Student: Which surface of the target does this binder cover?

Tutor: A mostly helical patch on a cyclic nucleotide-binding protein from Rhodobacterales, where hydrophobic side chains lie among charged ones. All structures and binding changes here are predictions, not measurements.

Student: The target sequence is MSLDDAVGALRACTVFRRIDDGRLKLIALTGETLSYREGETLFARGDAGDAAYLVLSGAAEVRMDPAAAPVARLERGELFGEIAALCDRPRIAFVIAAAPLVVLRLDRGVLRRLLAEFGDLALEVIRLMADRLETANLKLAARDARDAAHTDS

The starting minibinder, 75 residues long, is MEELFKELRKVIDEFEEEIEKNPEKFSKDRLEFFKEILKILQKKYDIVEETGNEEDLEILLEIAKLMFERLKQYI

A model of the two together, with the target as the first chain:
């Protein structure tokens, strides 16, 4: 609710740990704090990528279908929805509150302008995306190694 | 606290003045960005004035100074 509370939550997020205090304060200023009840949908698969979100408290789940088991859990300090917002792509999954949830919503237009104006922010977003790509590649390599081992048995 | 409010008011007014005097110094997108920042600063100033939250006032002043310095780089 307060600006100071939002800045504190942003500082705790690993994605912003290298961002100076002034930039964090600007992100907090330009974002919108939203609350969701357990079970509420933040966005649906196919929706326009109109914003990125940061979990300030609580948890959300990523699901390919509302009735299906979750494929990921999003907790305090996790940024999500940024790829659809930055790349002008539709949402690829549902995001649903798994508990009482508070997020900072960064409108797509505001997010793009912040990144265009402040290259240090853009570099941290690039770092986040690079880390996620590396993690996905390592998981794929591990599956290939397991699959090769099983075919030999 | 009154000194911080006076300082913040001054920075916001100077920010607004520079935007009004020098709109051609900015691209369309950058001008819209600075105008949006100004609107947010003005709204938050009113909220902090009502609440009296000193921590929020200090943060708001710091942001206003940062954005004013950034704006002046283009003038």
């Amino acid at each position: 609710m307060s600006l100071d509370d939002a800045v504190g939550a942003l500082r705790a997020c690993t994605v912003f740990r290298r961002i100076d205090d002034g930039r964090l304060k600007l992100i907090a200023l330009t974002g919108e704090t939203l609350s969701y009840r357990e079970g509420e949908t933040l966005f649906a698969r196919g929706d326009a990528g109109d914003a990125a979100y940061l979990v300030l408290s609580g948890a959300a789940e990523v699901r390919m279908d509302p009735a299906a088991a979750p494929v990921a859990r999003l907790e305090r300090g996790e940024l999500f929805g940024e790829i659809a917002a930055l790349c002008d792509r539709p949402r690829i999954a549902f995001v649903i509150a798994a508990a009482p949830l508070v997020v900072l919503r960064l409108d797509r237009g505001v997010l793009r302008r912040l990144l265009a104006e402040f290259g240090d922010l853009a570099l941290e977003v690039i770092r986040l995306m690079a880390d996620r790509l590396e993690t996905a590649n390592l998981k794929l390599a591990a599956r290939d190694a397991r699959d090769a081992a099983h075919t030999d048995s | 606290m009154e000194e911080l409010f006076k300082e913040l008011r001054k920075v916001i007014d100077e920010f607004e003045e520079e935007i009004e005097k020098n709109p051609e110094k900015f691209s369309k997108d950058r001008l819209e960005f600075f105008k949006e920042i100004l609107k947010i600063l003005q709204k938050k100033y009113d909220i902090v004035e009502e609440t009296g939250n000193e921590e929020d006032l200090e943060i708001l002043l710091e942001i206003a100074k940062l954005m004013f310095e950034r704006l002046k780089q283009y003038i």

Tell me if E32G compromises binding.

Tutor: Replacements are always in the binder, and each mutant is built from and compared with the reference, the best design so far. E32, on helix 2, only grazes target R113. Yes, predicted binding is compromised. G32 makes no lasting contact, and binder E62 stops packing against target K25. Glycine may destabilize the helix.

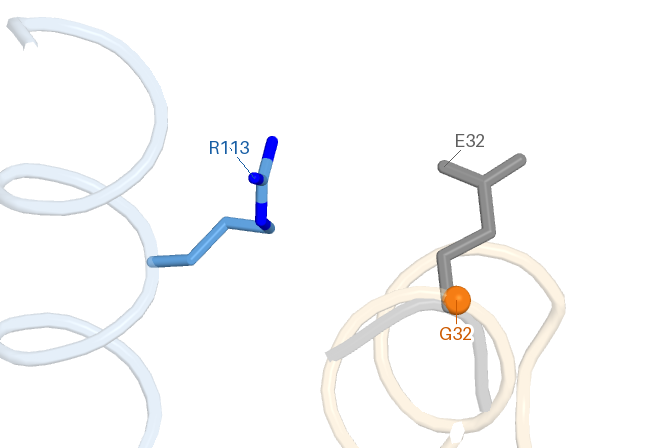
E32G beside target R113, with the old side chain gray, the new orange and target residues blue. Only one of the repeated predictions is pictured each time, with dashes for its possible hydrogen bonds; the text goes by what most predictions agree on, which may be fewer bonds.

Student: How does I59V, E62Q and M67F together compare with the reference?

Tutor: On helix 3, I59 rests against target L3, D4 and K25, E62 forms a salt bridge with K25, and M67 meets target L26 and F118. The mutant probably underperforms badly. It has no reliable bound model, so I cannot single out a cause.

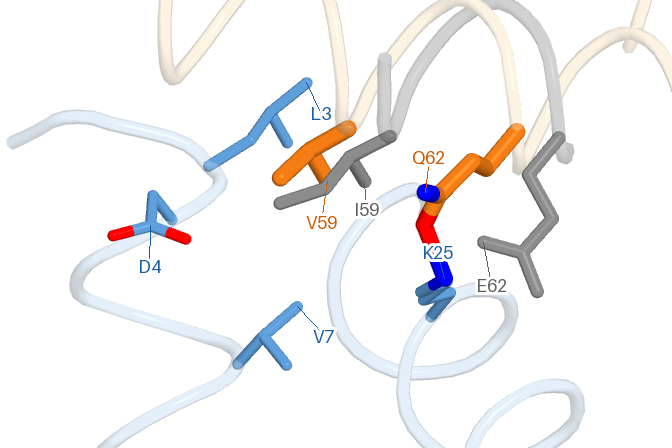
I59V and E62Q near target L3, D4, V7 and K25.

Student: Estimate whether combining R30W, D56L and E62D improves, impairs or maintains binding.

Tutor: R30, on helix 2, pairs with target E117. On helix 3, D56 hydrogen-bonds to the target backbone at L3 and D4, and E62 pairs with K25. This likely impairs binding greatly, leaving the binder's placement uncertain. Losing two polar anchors may contribute.

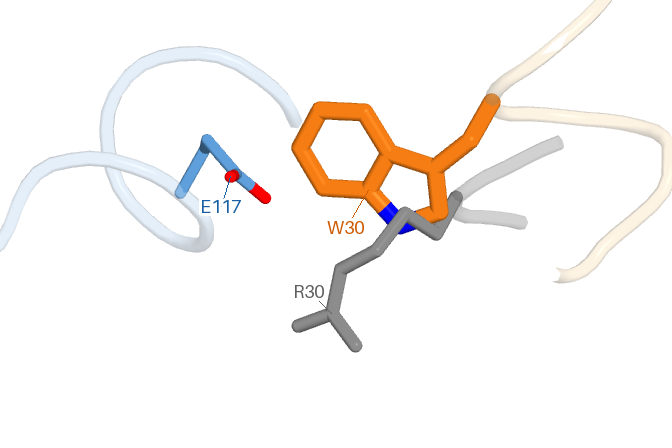
R30W near target E117, overlaid on the reference pose.

Student: Does the mutant with R30I, F33R and Y74H compromise binding?

Tutor: All three old residues contact target E117, with Y74 hydrogen-bonding from helix 3. F33, on helix 2, also lies against target R113 and L114. Yes, predicted binding falls sharply. No dependable arrangement emerges, though disturbing three partners of E117 could be costly.

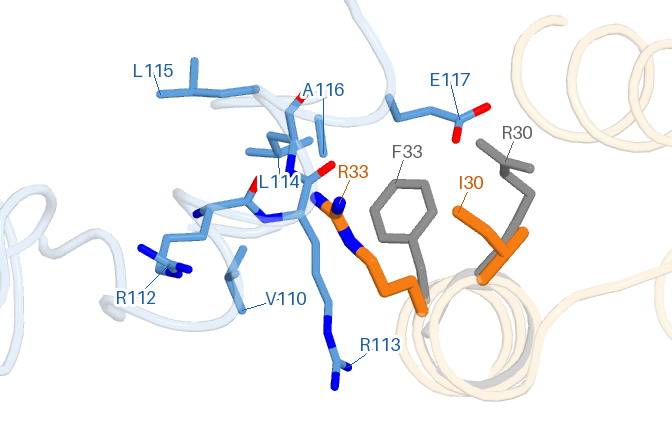
F33R and R30I near target R113, L114 and E117, overlaid on the reference pose.

Student: Evaluate I37V against the reference.

Tutor: I37, on helix 2, brushes target L26 and T30. The mutant probably underperforms. V37 keeps no steady contact; binder L41 settles against target L29, while binder D56 loses its packing with target L3. The missing methyl group may have helped seat the helices.

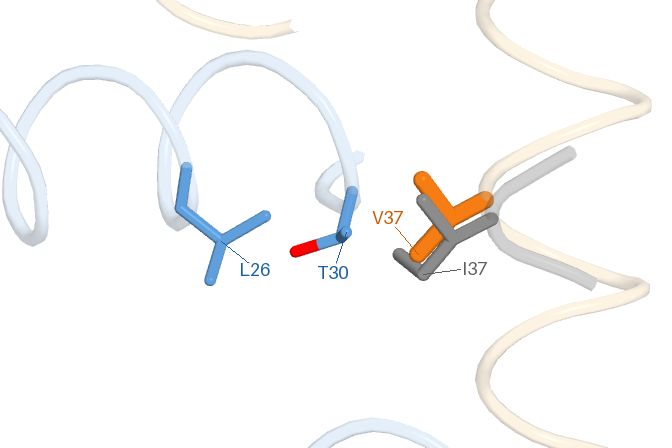
I37V beside target L26 and T30.

Student: Would D29Y, I37K and L41K improve, impair or maintain binding?

Tutor: These helix 2 positions touch the target lightly: D29 at R113, I37 at L26 and T30, and L41 at L29. Binding is likely much impaired, with no trustworthy model of the complex. Burying lysines near target leucines is one possible cause.

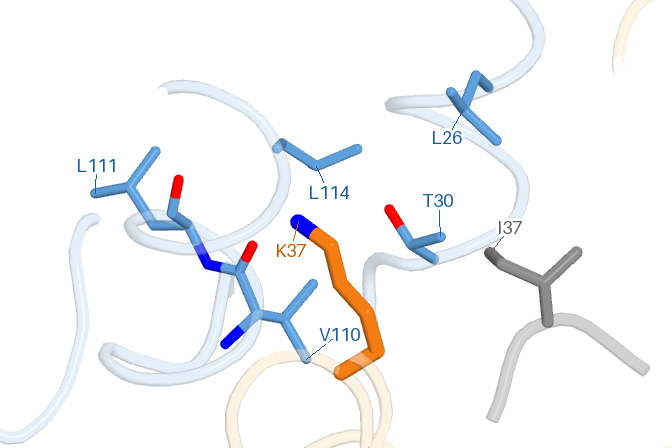
I37K near target L26, T30 and L114, overlaid on the reference pose.

Student: Tell me if E62D, M67F and Y74S compromise binding.

Tutor: Along helix 3, E62 pairs with target K25, M67 contacts target L26 and F118, and Y74 hydrogen-bonds to target E117. Yes, binding is predicted to suffer severely. The binder cannot be placed confidently, so contacts offer no explanation.

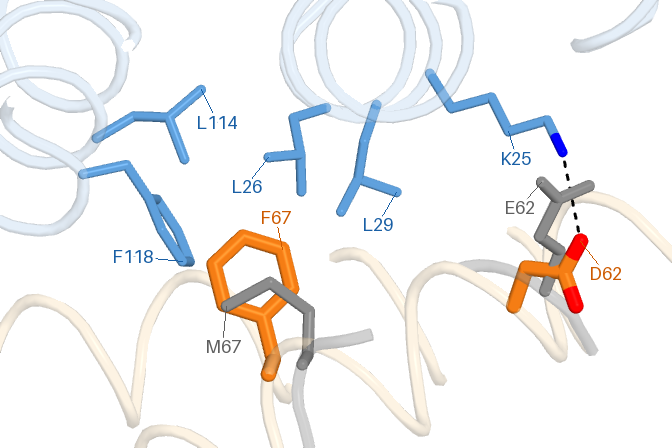
M67F and E62D near target K25, L26 and F118.

Student: How does a mutant with K44F, D56Y and L66R compare?

Tutor: K44, on helix 2, leans on target L29. On helix 3, D56 holds the target backbone and L66 covers target G22. It probably falls far below the reference. Its geometry is unresolved, but tyrosine may be unable to reproduce aspartate's hydrogen bonds.

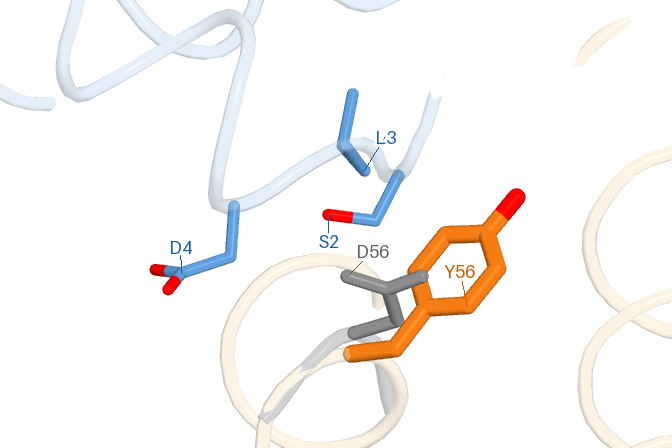
D56Y near target S2, L3 and D4, overlaid on the reference pose.

Student: Estimate the effect of E36M, L41M and E62D.

Tutor: E36, on helix 2, forms a salt bridge with target R113, L41 skims target L29, and E62 both packs and pairs with target K25. This likely improves binding, and the mutant becomes the reference.

M36 lies against target V110 and R113, M41 still skims L29, and D62 keeps only the salt bridge. Binder E32 gains packing with R113, while Y74 loses its hydrogen bond to target E117. Methionine's nonpolar contact at 36 may explain the gain, but no replacement is isolated.

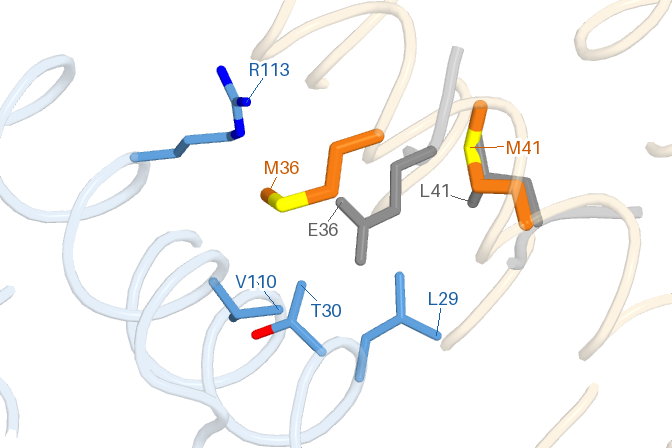
E36M and L41M near target L29, T30, V110 and R113.

Student: Do I59V, D62E and Y74W compromise binding?

Tutor: I59 contacts target L3, D4 and K25, D62 pairs with K25, and Y74 now hardly reaches target E117. Yes, predicted binding drops steeply, with no convincing bound structure. Valine may underfill position 59, though the other replacements could also matter.

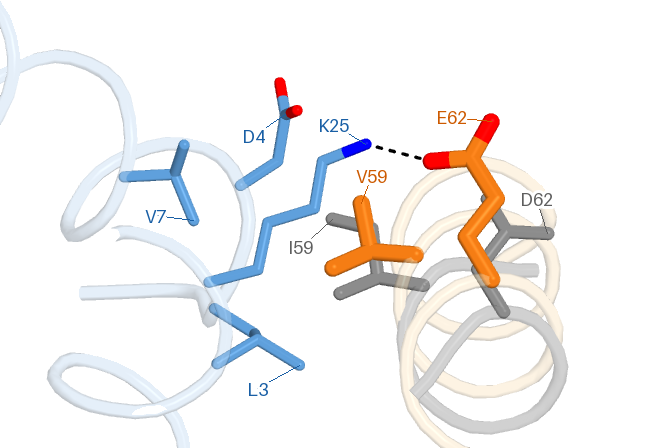
I59V and D62E near target L3, D4, V7 and K25.

Student: Evaluate how F33Y affects the binder.

Tutor: F33 nestles among target R113, L114, E117 and F118. The mutant probably underperforms the reference by a wide margin. Y33 keeps R113 and E117 but loses both hydrophobic partners, and binder M36 stops packing against R113. The added hydroxyl seems poorly suited to this nonpolar spot.

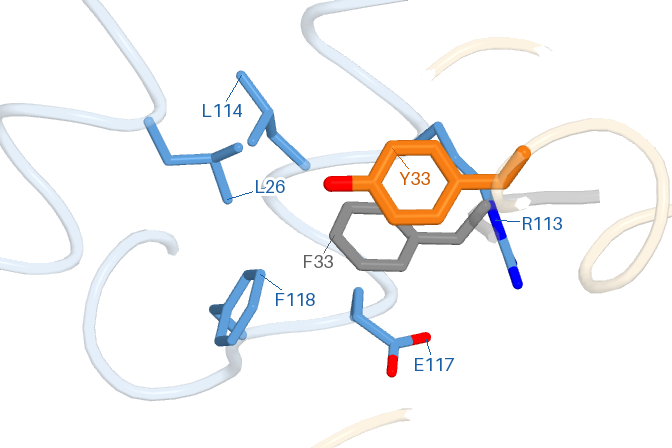
F33Y among target R113, L114, E117 and F118.

Student: Do I37D, E55F and L66F improve, impair or maintain binding?

Tutor: Each old residue makes only glancing contact: I37 with target L26 and T30, helix 3's E55 with target D4, and L66 with target G22. They likely impair binding greatly. No reliable placement emerges, but a charge beside L26 could be unfavorable.

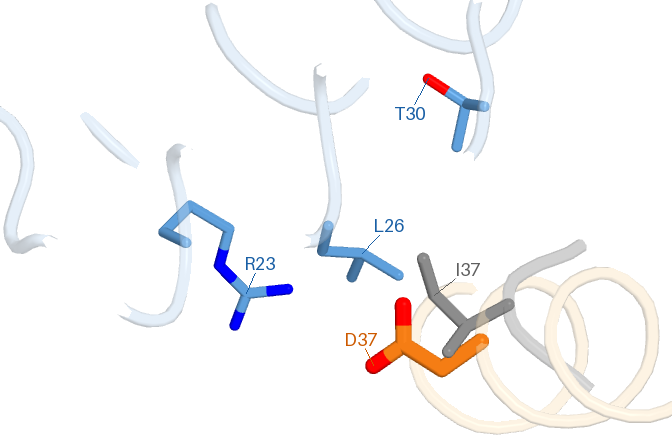
I37D near target R23, L26 and T30.

Student: Tell me if F33L, I59V and M67A compromise binding.

Tutor: F33 sits against target R113, L114, E117 and F118, I59 against L3, D4 and K25, and M67 against L26. Yes, expected binding is far weaker. The bound arrangement is uncertain; shrinking three hydrophobic side chains may leave too little packing.

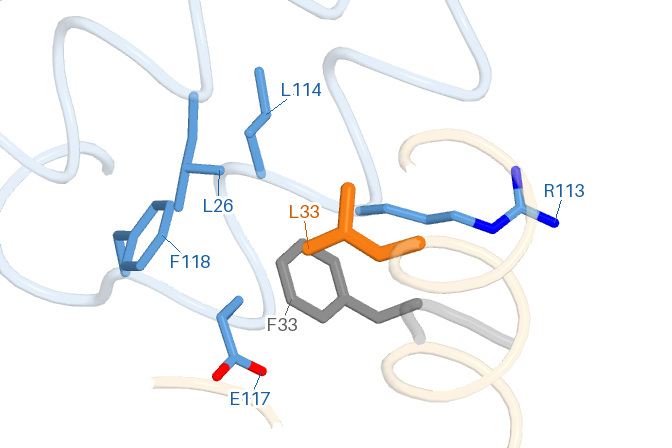
F33L among target R113, L114, E117 and F118.

Student: Weigh D56T, I63F and L66N against the reference.

Tutor: On helix 3, D56 hydrogen-bonds to target L3's backbone, I63 contacts target K25 and L29, and L66 grazes target G22. The mutant probably underperforms severely. F63 meets target L26 and L29, but T56 and N66 make no stable contacts. Binder I59 also loses target D4, and M67 loses L26. Lost anchoring and added bulk may together unseat the helix.

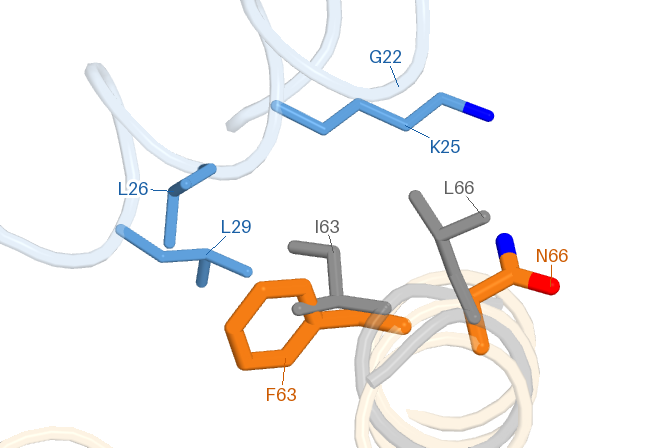
I63F and L66N near target G22, K25, L26 and L29.

Student: Estimate whether L66F alone improves, impairs or maintains binding.

Tutor: L66 only just reaches target G22. This likely improves binding, and the mutant becomes the reference. F66 now rests on G22. Glycine has no side chain, so it plausibly leaves room for a flat ring against the target helix. The earlier loss with L66F therefore probably reflects I37D, E55F or their combination.

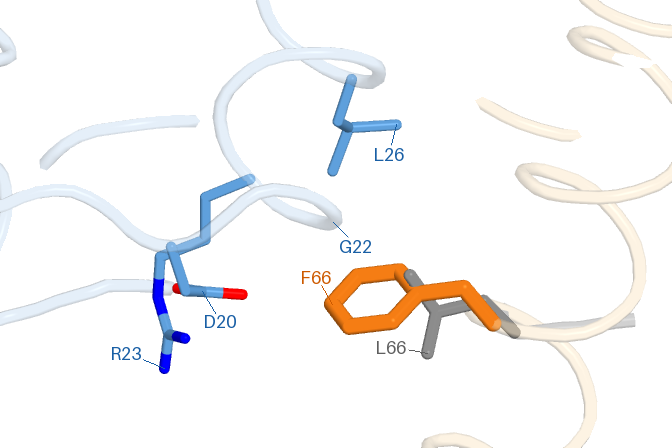
L66F beside target D20, G22, R23 and L26.

Student: Does I59F compromise binding?

Tutor: In this reference, I59 fits against target L3, D4, V7 and K25. Yes, predicted binding is weaker. F59 keeps all but D4. Binder E55 also loses packing with D4, and D56 loses its contact with target S2 and its hydrogen bond to L3. The ring may push these neighbors away from the target.

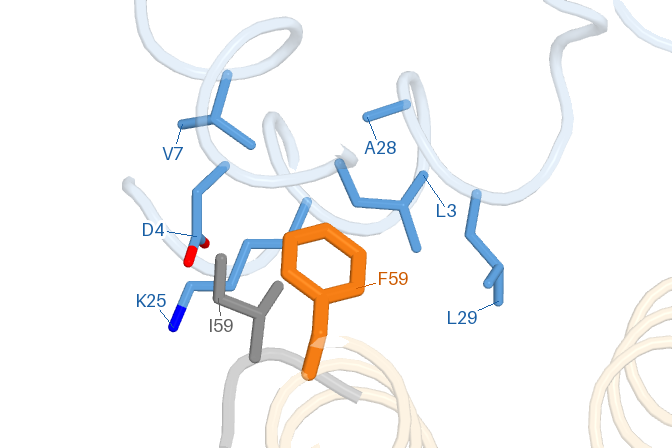
I59F among target L3, D4, V7 and K25.

Student: Which design comes out best overall?

Tutor: The one carrying E36M, L41M, E62D and L66F. It is predicted to bind far better than the start, with a confidently modelled interface. Its sequence is MEELFKELRKVIDEFEEEIEKNPEKFSKDRLEFFKMILKIMQKKYDIVEETGNEEDLEILLDIAKFMFERLKQYI

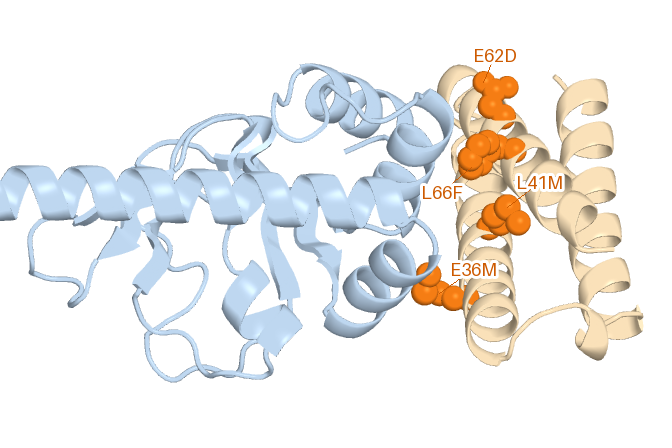
The final complex, with the target pale blue, the binder pale orange and side chains differing from the start as orange spheres.

Student: So what does this target want from a binder?

Tutor: The predictions favor a closely fitted hydrophobic face on helices 2 and 3. Single replacements give the clearest evidence: phenylalanine at 33 against target L114 and F118, isoleucine at 37 beside L26, isoleucine at 59 against L3 and V7, and phenylalanine at 66 over G22. Binder M36, I40, K44, I63 and M67 extend the packing, though their individual contributions are untested.

Around that face, the favored design keeps polar anchors: binder R30 with target E117, R70 with the same partner, D56 with the target's N-terminal backbone, and an acidic residue at 62 with target K25.

The predictions argue against glycine at 32, a hydroxyl on the ring at 33, a smaller side chain at 37 and phenylalanine at 59. Less certainly, because the replacements come in groups, they also disfavor charge at 37, valine at 59 and giving up aspartate at 56.